User: The target is a bacterial SUI1 domain-containing protein.

Target sequence: MANSSKNSKLVYSTRSGDERKQPDIPMGRRSSLPPQQQNLKVMRDKKGRGGKTVTSVSGFALTEADLTELSKTLKALCGAGGTVKQEEGQQIIEVQGDHRDKIAEKLKALGYKVKLAGG

Starting antibody Fv: VH: EVQLVESGGGLVQPGGSLRLSCAASGFTLKFFDMNWVRQAPGKGLEWVGEIGYRISRPTTHYAESVKGRFTISRDDSKNSLYLQMNSLKTEDTAVYYCARVAFAMSSVEDQSYYFDPWGQGTTVTVSS VL: DIVMTQTPLSLSVTPGQPASISCKSSQSLLYKDGKNYLNWVLQKPGQSPQRLIYEASKRHSGVPDRFSGSGSGTDFTLKISRVEAEDVGVYYCMQIWDGPTFGQGTKLEIK

Backbone model:
């Protein structure tokens, strides 16, 4: 039920600041690559001092919105929590627990090229 | 071979409607940003609009000259792109091309955007 | 809209001679990634448009090395070092910073 509408925009909005500006980010950077052009790596990893296993996926070339949406799909698939982050310029989805094979199978079904690692 | 074939062009009166189709083969259309570009007789190329790939729902964007009158859609089961043109005007007379966005694949970080392939075009004539 | 201005609009060239086409944009097409979001497209007589140059200066596969693109920001140039009969057609510069816009086209003919 989200509703993200915030009526506060009406308070700040004046037409004097409304210009038809060109986007600050080029069009090509606003698009996700097709899945077949993305080479993903799915691996088991141990995080933190507890040594708990997470499954991480890297190698995405997606918009922020698509990365978030895919992360929701993977978390729901696994029934687990997880995060989206960037490390060394790479987009990464982490899902708690050992779900490497399940996540890899789903990503292949979605059209991605997938490699397994960590075990 | 990757290929796009437009169809559905024809003669229509001002105020009329027409639906163009663009059949894709050799690739899964829904994974790509797709565009319509037109060319009036003796004139240059003019972008009409796009339907962008998104994991959840596609997005659409239009040139100001057609916004509110034209609608881009696709049918994933038929691997086809459509342009619904309503309230047509004589200045809409053109050859209409569909085009796929492709990316140069030198590396994951070195992605460059361009149109490839282009279809062969379908002619729309709007006249009284 | 980003306005693209090409000159000349028509060019008649003796085979084997060079050709040069200028393209200017109403705003910079150079992004902080170091890339210019400018492509060149060729439309041969009776054909649909086809890819030629991307990122202002990079040739697509299959494009002869006699084609070269240069420039940055707002000023770009396409050069053909030795024009051949197969090069006839209309050349468009095309910005891809936003909803694409094209120059007016430069018609290249052999004389």

Advisor: All structures and outcomes here are computed predictions, with nothing measured experimentally.

User: The first round changes VL tryptophan 97 to leucine, numbering sequentially along each chain. In CDR-L3, Trp97 rests on target Pro26 and forms a backbone-to-backbone hydrogen bond with Met27. Is this variant worth pursuing for binding?

Advisor: No, it is predicted to bind worse, so the start remains the working design. The variant cannot be placed reliably on the target, leaving its contacts unknown. Leucine may lack the broad, flat face that tryptophan offers a proline ring.

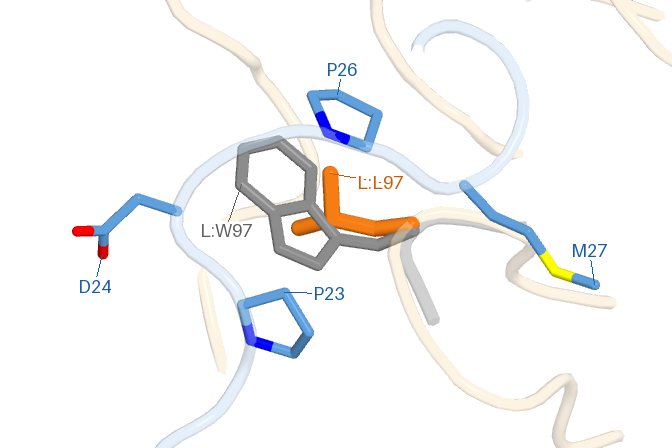
VL tryptophan 97 to leucine on the earlier pose, with the old side chain gray, the new one orange, and target Pro23, Asp24, Pro26 and Met27 blue. Dashes in these pictures mark polar contacts in a single prediction; the text counts only contacts that most of the models share.

User: In CDR-H2, VH Ile55 touches target Leu62 and Asp66, with a backbone hydrogen bond to the latter. Does the isoleucine 55 to valine variant hold onto the target as well as before?

Advisor: No, it is expected to hold on less well. No dependable pose emerges, but valine is a carbon shorter and may fall short of the hydrophobic Leu62.

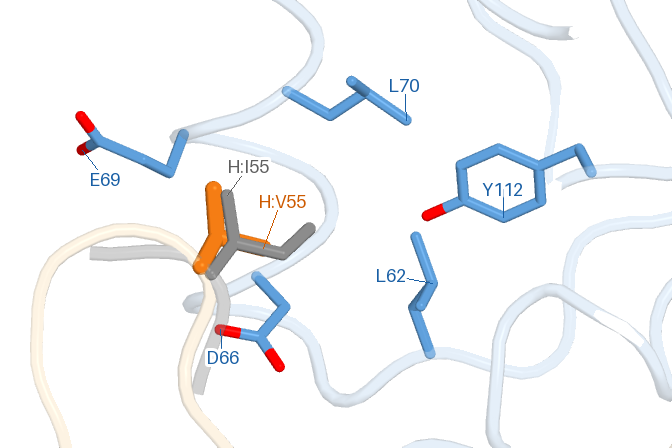
VH isoleucine 55 to valine on the earlier pose, near target Leu62, Asp66 and Glu69.

User: VH Phe32, in CDR-H1, lies against target Pro34. True or false: relative to the working design, phenylalanine 32 to valine would favor binding.

Advisor: False; predicted binding is about the same, and Phe32 stays. The binder shifts and valine still meets Pro34, suggesting that a smaller nonpolar group can serve here.

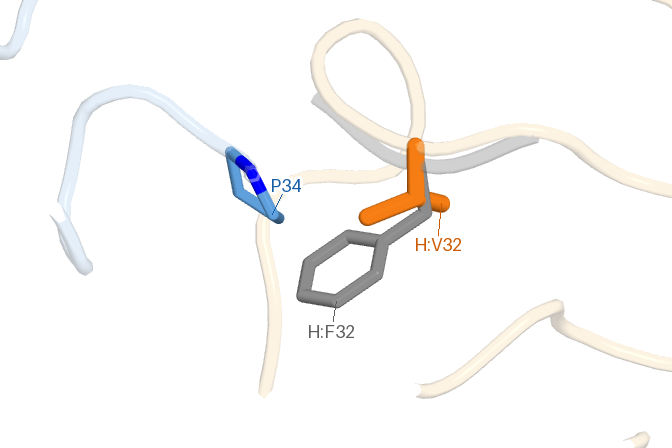
VH phenylalanine 32 to valine on the new pose, beside target Pro34.

User: VH Tyr113, in CDR-H3, contacts target Met27 and Gly28. Assess whether tyrosine 113 to tryptophan damages binding.

Advisor: It doesn't; modelled binding is stable, though the replacement is not kept. In an altered pose, tryptophan touches Gly28 but not Met27, while VH Phe103 gains a backbone hydrogen bond to target Gln37. The loss and gain may offset each other.

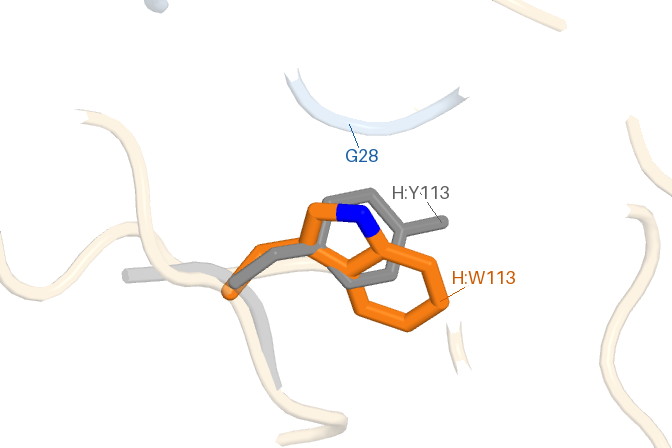
VH tyrosine 113 to tryptophan on the new pose, beside target Gly28.

User: VH Phe31, in CDR-H1, sits against target Pro35 and Gln36. Is phenylalanine 31 to methionine worth pursuing?

Advisor: No, computed binding is worse, and the variant's placement is too uncertain to assign contacts. Methionine is also hydrophobic, but its flexible chain probably substitutes poorly for a rigid ring against proline.

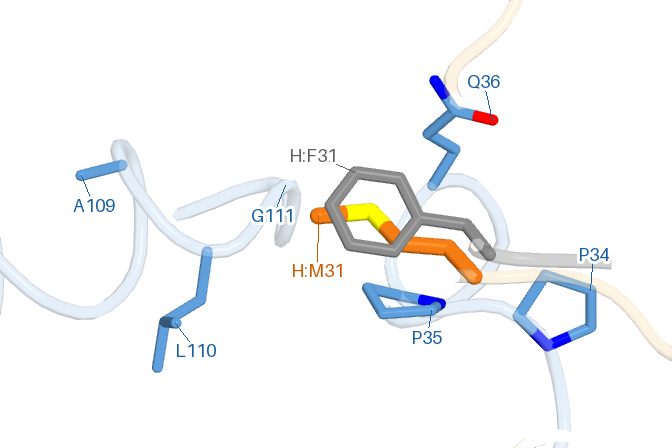
VH phenylalanine 31 to methionine, with target Pro34, Pro35, Gln36 and Leu110.

User: This round changes VL tryptophan 97 to phenylalanine, at the position touching target Pro26 and bonded to the Met27 backbone. Does the variant hold on as well?

Advisor: No, its predicted hold is weaker, and Trp97 stays. Again there is no trustworthy pose. Since both leucine and phenylalanine fall behind, the position seems to need tryptophan's larger indole ring, beyond simply being hydrophobic or aromatic.

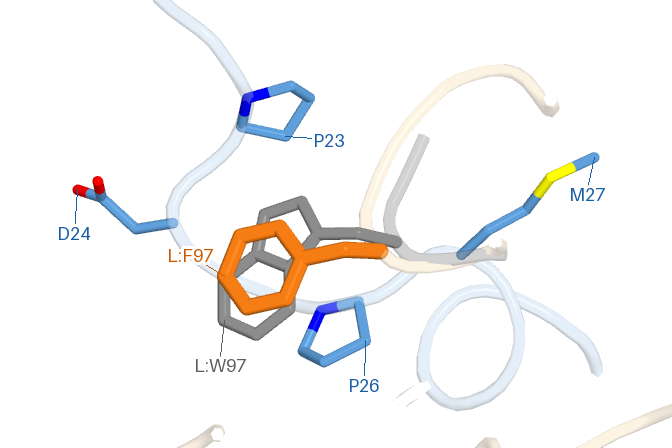
VL tryptophan 97 to phenylalanine on the earlier pose, near target Pro26 and Met27.

User: VL Tyr31, in CDR-L1, leans on target Ile25, Pro26 and Arg29. True or false: tyrosine 31 to tryptophan would favor binding.

Advisor: False; binding is expected to be largely unaffected, so tyrosine remains. Tryptophan keeps Ile25 and Pro26 and trades Arg29 for Asp24. Either aromatic side chain appears able to cover this stretch of target loop.

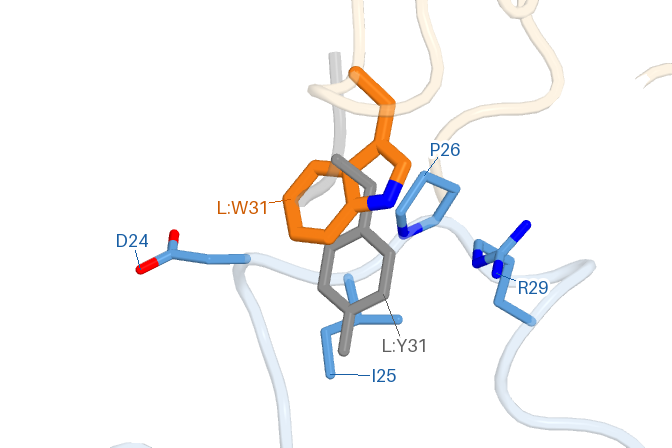
VL tyrosine 31 to tryptophan, with target Asp24, Ile25, Pro26 and Arg29.

User: VH Tyr53, in CDR-H2, packs against target Ser32 and Pro35. Assess whether tyrosine 53 to arginine damages binding.

Advisor: It does; predicted binding suffers, and no clear arrangement of the complex emerges. Arginine removes an aromatic ring from Pro35 and brings a charge that is costly to bury, either of which could contribute.

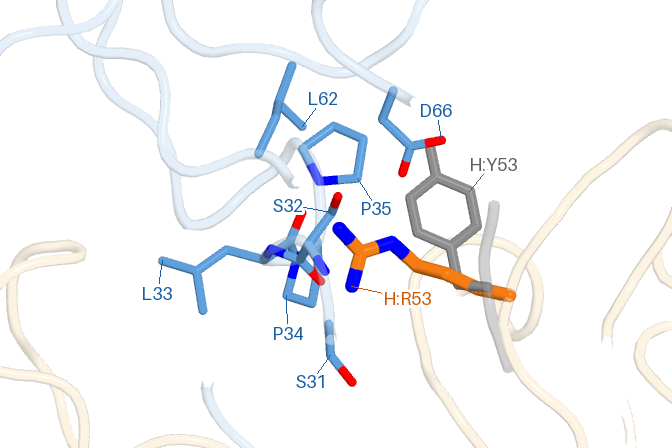
VH tyrosine 53 to arginine on the earlier pose, near target Ser32, Pro35, Leu62 and Asp66.

User: VH Gln111, in CDR-H3, only grazes target Leu33. Is glutamine 111 to serine worth pursuing?

Advisor: Not for binding, which is essentially unchanged in the prediction, so glutamine stays. Serine just brushes target Gly28 and Arg29. Elsewhere, VH Phe31 trades target Gln36 for Leu110, VH Phe32 picks up Gln36, and VH Phe103 reaches Gly28. Neither side chain at position 111 makes much contact, which may explain the tolerance.

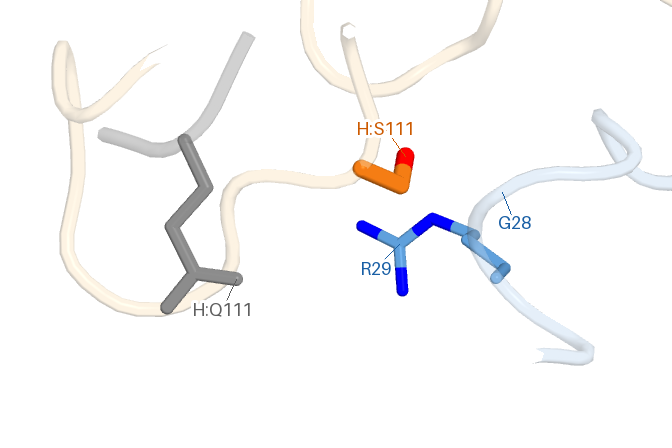
VH glutamine 111 to serine on the new pose, with target Gly28 and Arg29.

User: VH Met105, also in CDR-H3, has only faint contact with target Gln37. Does the methionine 105 to glycine variant hold on as well as before?

Advisor: Yes, and it is predicted to hold even better, becoming the working design. Glycine hardly touches target Leu33, but the pose moves and VH Phe103 gains contact with target Ser31. Shedding a bulky side chain and freeing the backbone may let the loop settle more comfortably.

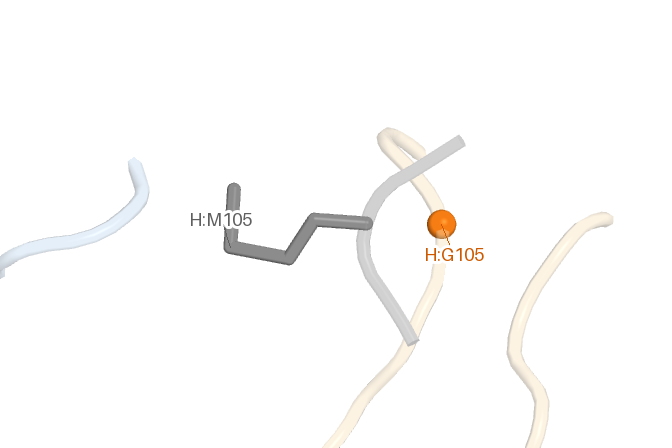
VH methionine 105 to glycine on the new pose, with no target residue close enough to draw.

User: VH Ser56, in CDR-H2, meets Glu69 on a target helix. True or false: serine 56 to tyrosine would favor binding.

Advisor: False; it is predicted to disfavor binding by a large margin and is dropped. Without a reliable pose the cause is uncertain, but a bulky, rigid ring may not fit beside the helix.

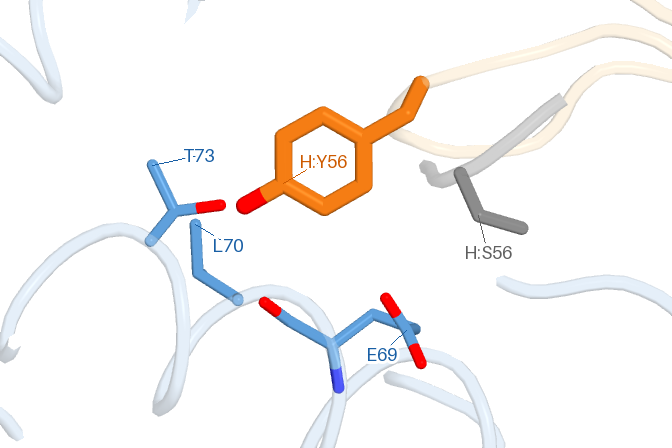
VH serine 56 to tyrosine on the earlier pose, near target Glu69, Leu70 and Thr73.

User: VL Gly99, in CDR-L3, scarcely reaches target Met27. Assess whether glycine 99 to tryptophan damages binding.

Advisor: It doesn't; computed binding holds steady, and the working design keeps glycine. Tryptophan settles against Met27 as the binder repositions, so the added contact brings no evident net benefit.

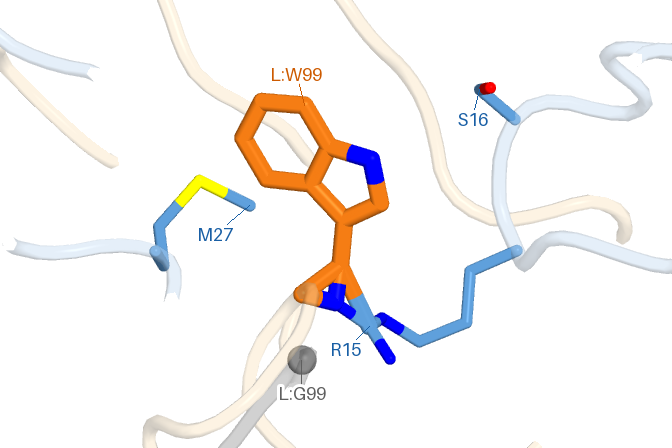
VL glycine 99 to tryptophan, with target Arg15, Ser16 and Met27.

User: VH Glu50, in CDR-H2, lies against target Met27. Is glutamate 50 to glycine worth pursuing?

Advisor: No, it is expected to bind worse, so glutamate stays. Glycine makes no consistent target contact, and the pose changes. Removing the side chain probably takes away support for this target loop, along with a negative charge that suits its arginines.

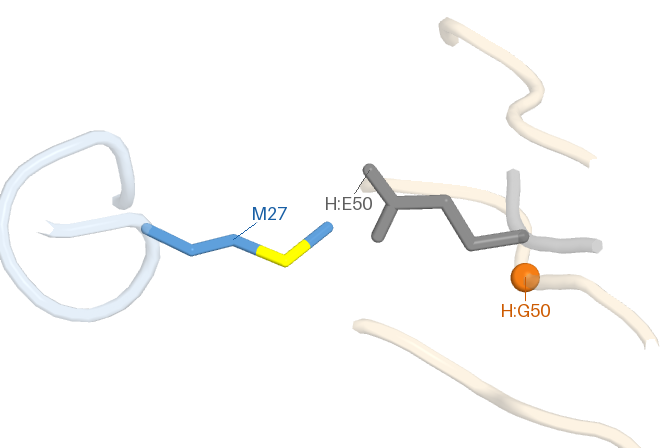
VH glutamate 50 to glycine, with target Met27.

User: VH Gly52, in CDR-H2, has no lasting contact with the target. Does the glycine 52 to leucine variant hold on as well?

Advisor: Yes, and its modelled hold is better still, so Leu52 joins Gly105 in the working design. Leucine has no lasting target contact either, so contacts do not explain the gain. One possibility is that it steadies the loop carrying VH Tyr53 and Ile55.

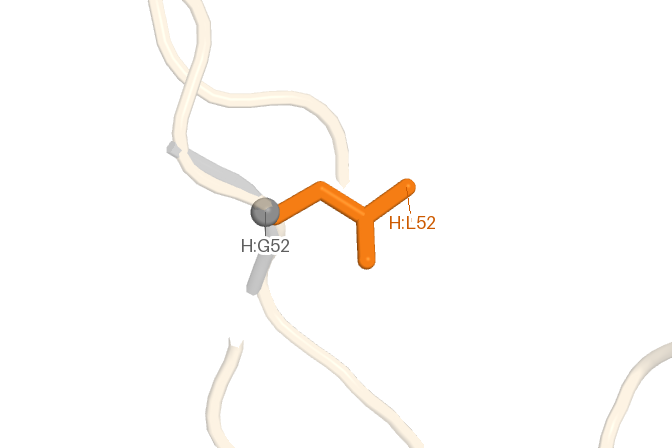
VH glycine 52 to leucine, with no target residue near enough to show.

User: VH Phe31 now touches target Pro34, Pro35, Gln36 and Gly111. True or false: phenylalanine 31 to isoleucine would favor binding.

Advisor: False; predicted binding weakens, and Phe31 stays. Isoleucine retains only Pro35. In the shifted pose, VH Leu52, Val108 and Gln111 gain target Arg29, Ala61 and Arg30 respectively, but VL Tyr31, Tyr37 and Trp97 all lose target Pro26. Together with the methionine result, this suggests that the aromatic ring covers this patch in a way those aliphatic chains cannot.

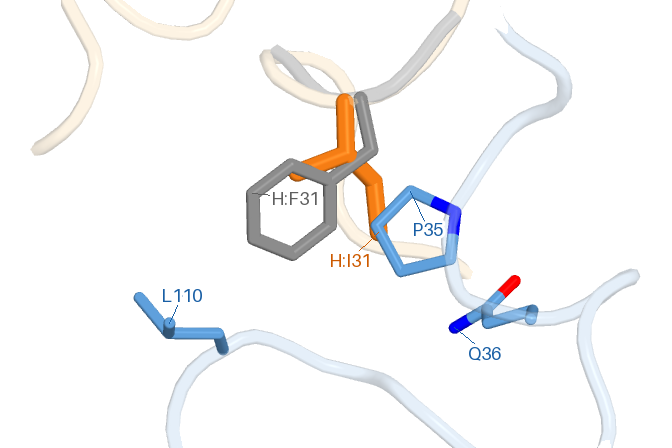
VH phenylalanine 31 to isoleucine on the new pose, with target Pro35, Gln36 and Leu110.

User: VH Ser56 still rests against target Glu69. Assess whether serine 56 to lysine damages binding.

Advisor: It doesn't; predicted binding improves, and the replacement is kept. Lysine also lies against Glu69. Its positive charge plausibly complements the glutamate, although no salt bridge is modelled, and its flexible chain may fit where tyrosine's ring could not.

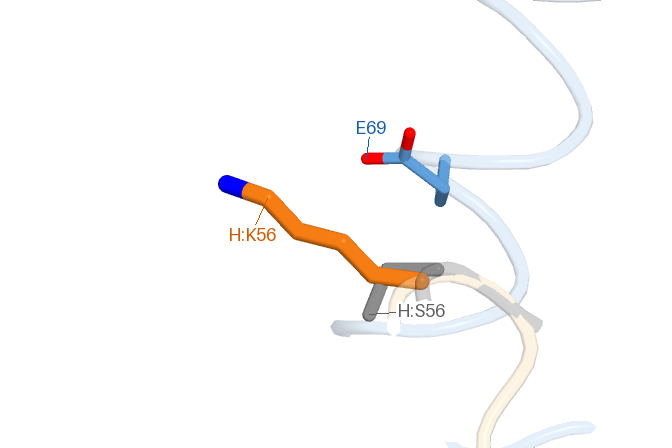
VH serine 56 to lysine, beside target Glu69.

User: Which design comes out best overall?

Advisor: The one combining three VH replacements: methionine 105 to glycine, glycine 52 to leucine and serine 56 to lysine. Its predicted binding ranks far above the start's, and its interface is modelled with confidence.

Its sequence is: VH: EVQLVESGGGLVQPGGSLRLSCAASGFTLKFFDMNWVRQAPGKGLEWVGEILYRIKRPTTHYAESVKGRFTISRDDSKNSLYLQMNSLKTEDTAVYYCARVAFAGSSVEDQSYYFDPWGQGTTVTVSS VL: DIVMTQTPLSLSVTPGQPASISCKSSQSLLYKDGKNYLNWVLQKPGQSPQRLIYEASKRHSGVPDRFSGSGSGTDFTLKISRVEAEDVGVYYCMQIWDGPTFGQGTKLEIK

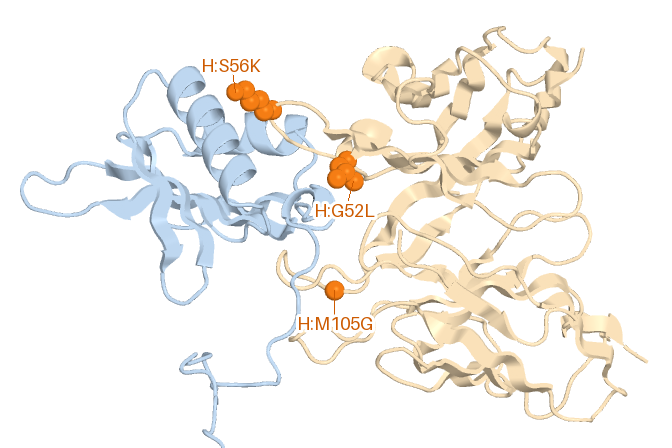
The whole final complex, with the target pale blue, the binder pale orange and the side chains that differ from the start as orange spheres.

User: What does this target want from a binder?

Advisor: The predictions favor aromatic faces against its proline-bearing loops. In the final model, VH Phe31 covers target Pro35, Gln36, Leu110 and Gly111, VH Tyr53 meets Pro35, and VL Trp97 rests on Ile25 and Pro26. Around the target's acidic helix, they favor isoleucine at VH 55, reaching Leu62, Asp66 and Glu69, and a flexible, positive lysine at VH 56.

Polar contacts complete the modelled interface. VH Glu50 forms a salt bridge with target Arg29, as VL Lys32 does with target Asp24, while VH Asp33 and Arg54 hydrogen-bond to target Ser31. Of these binder residues, only Glu50 is tested by a replacement. Where direct contact is minimal, the predictions prefer glycine at VH 105 and leucine at VH 52, perhaps for loop shape.

The replacements at VH 32, 111 and 113 and VL 31 and 99 leave expected binding about level. The predictions argue against aliphatic side chains at VH 31, smaller ones at VL 97 or VH 55, arginine at VH 53, glycine at VH 50 and, most strongly, a bulky tyrosine at VH 56.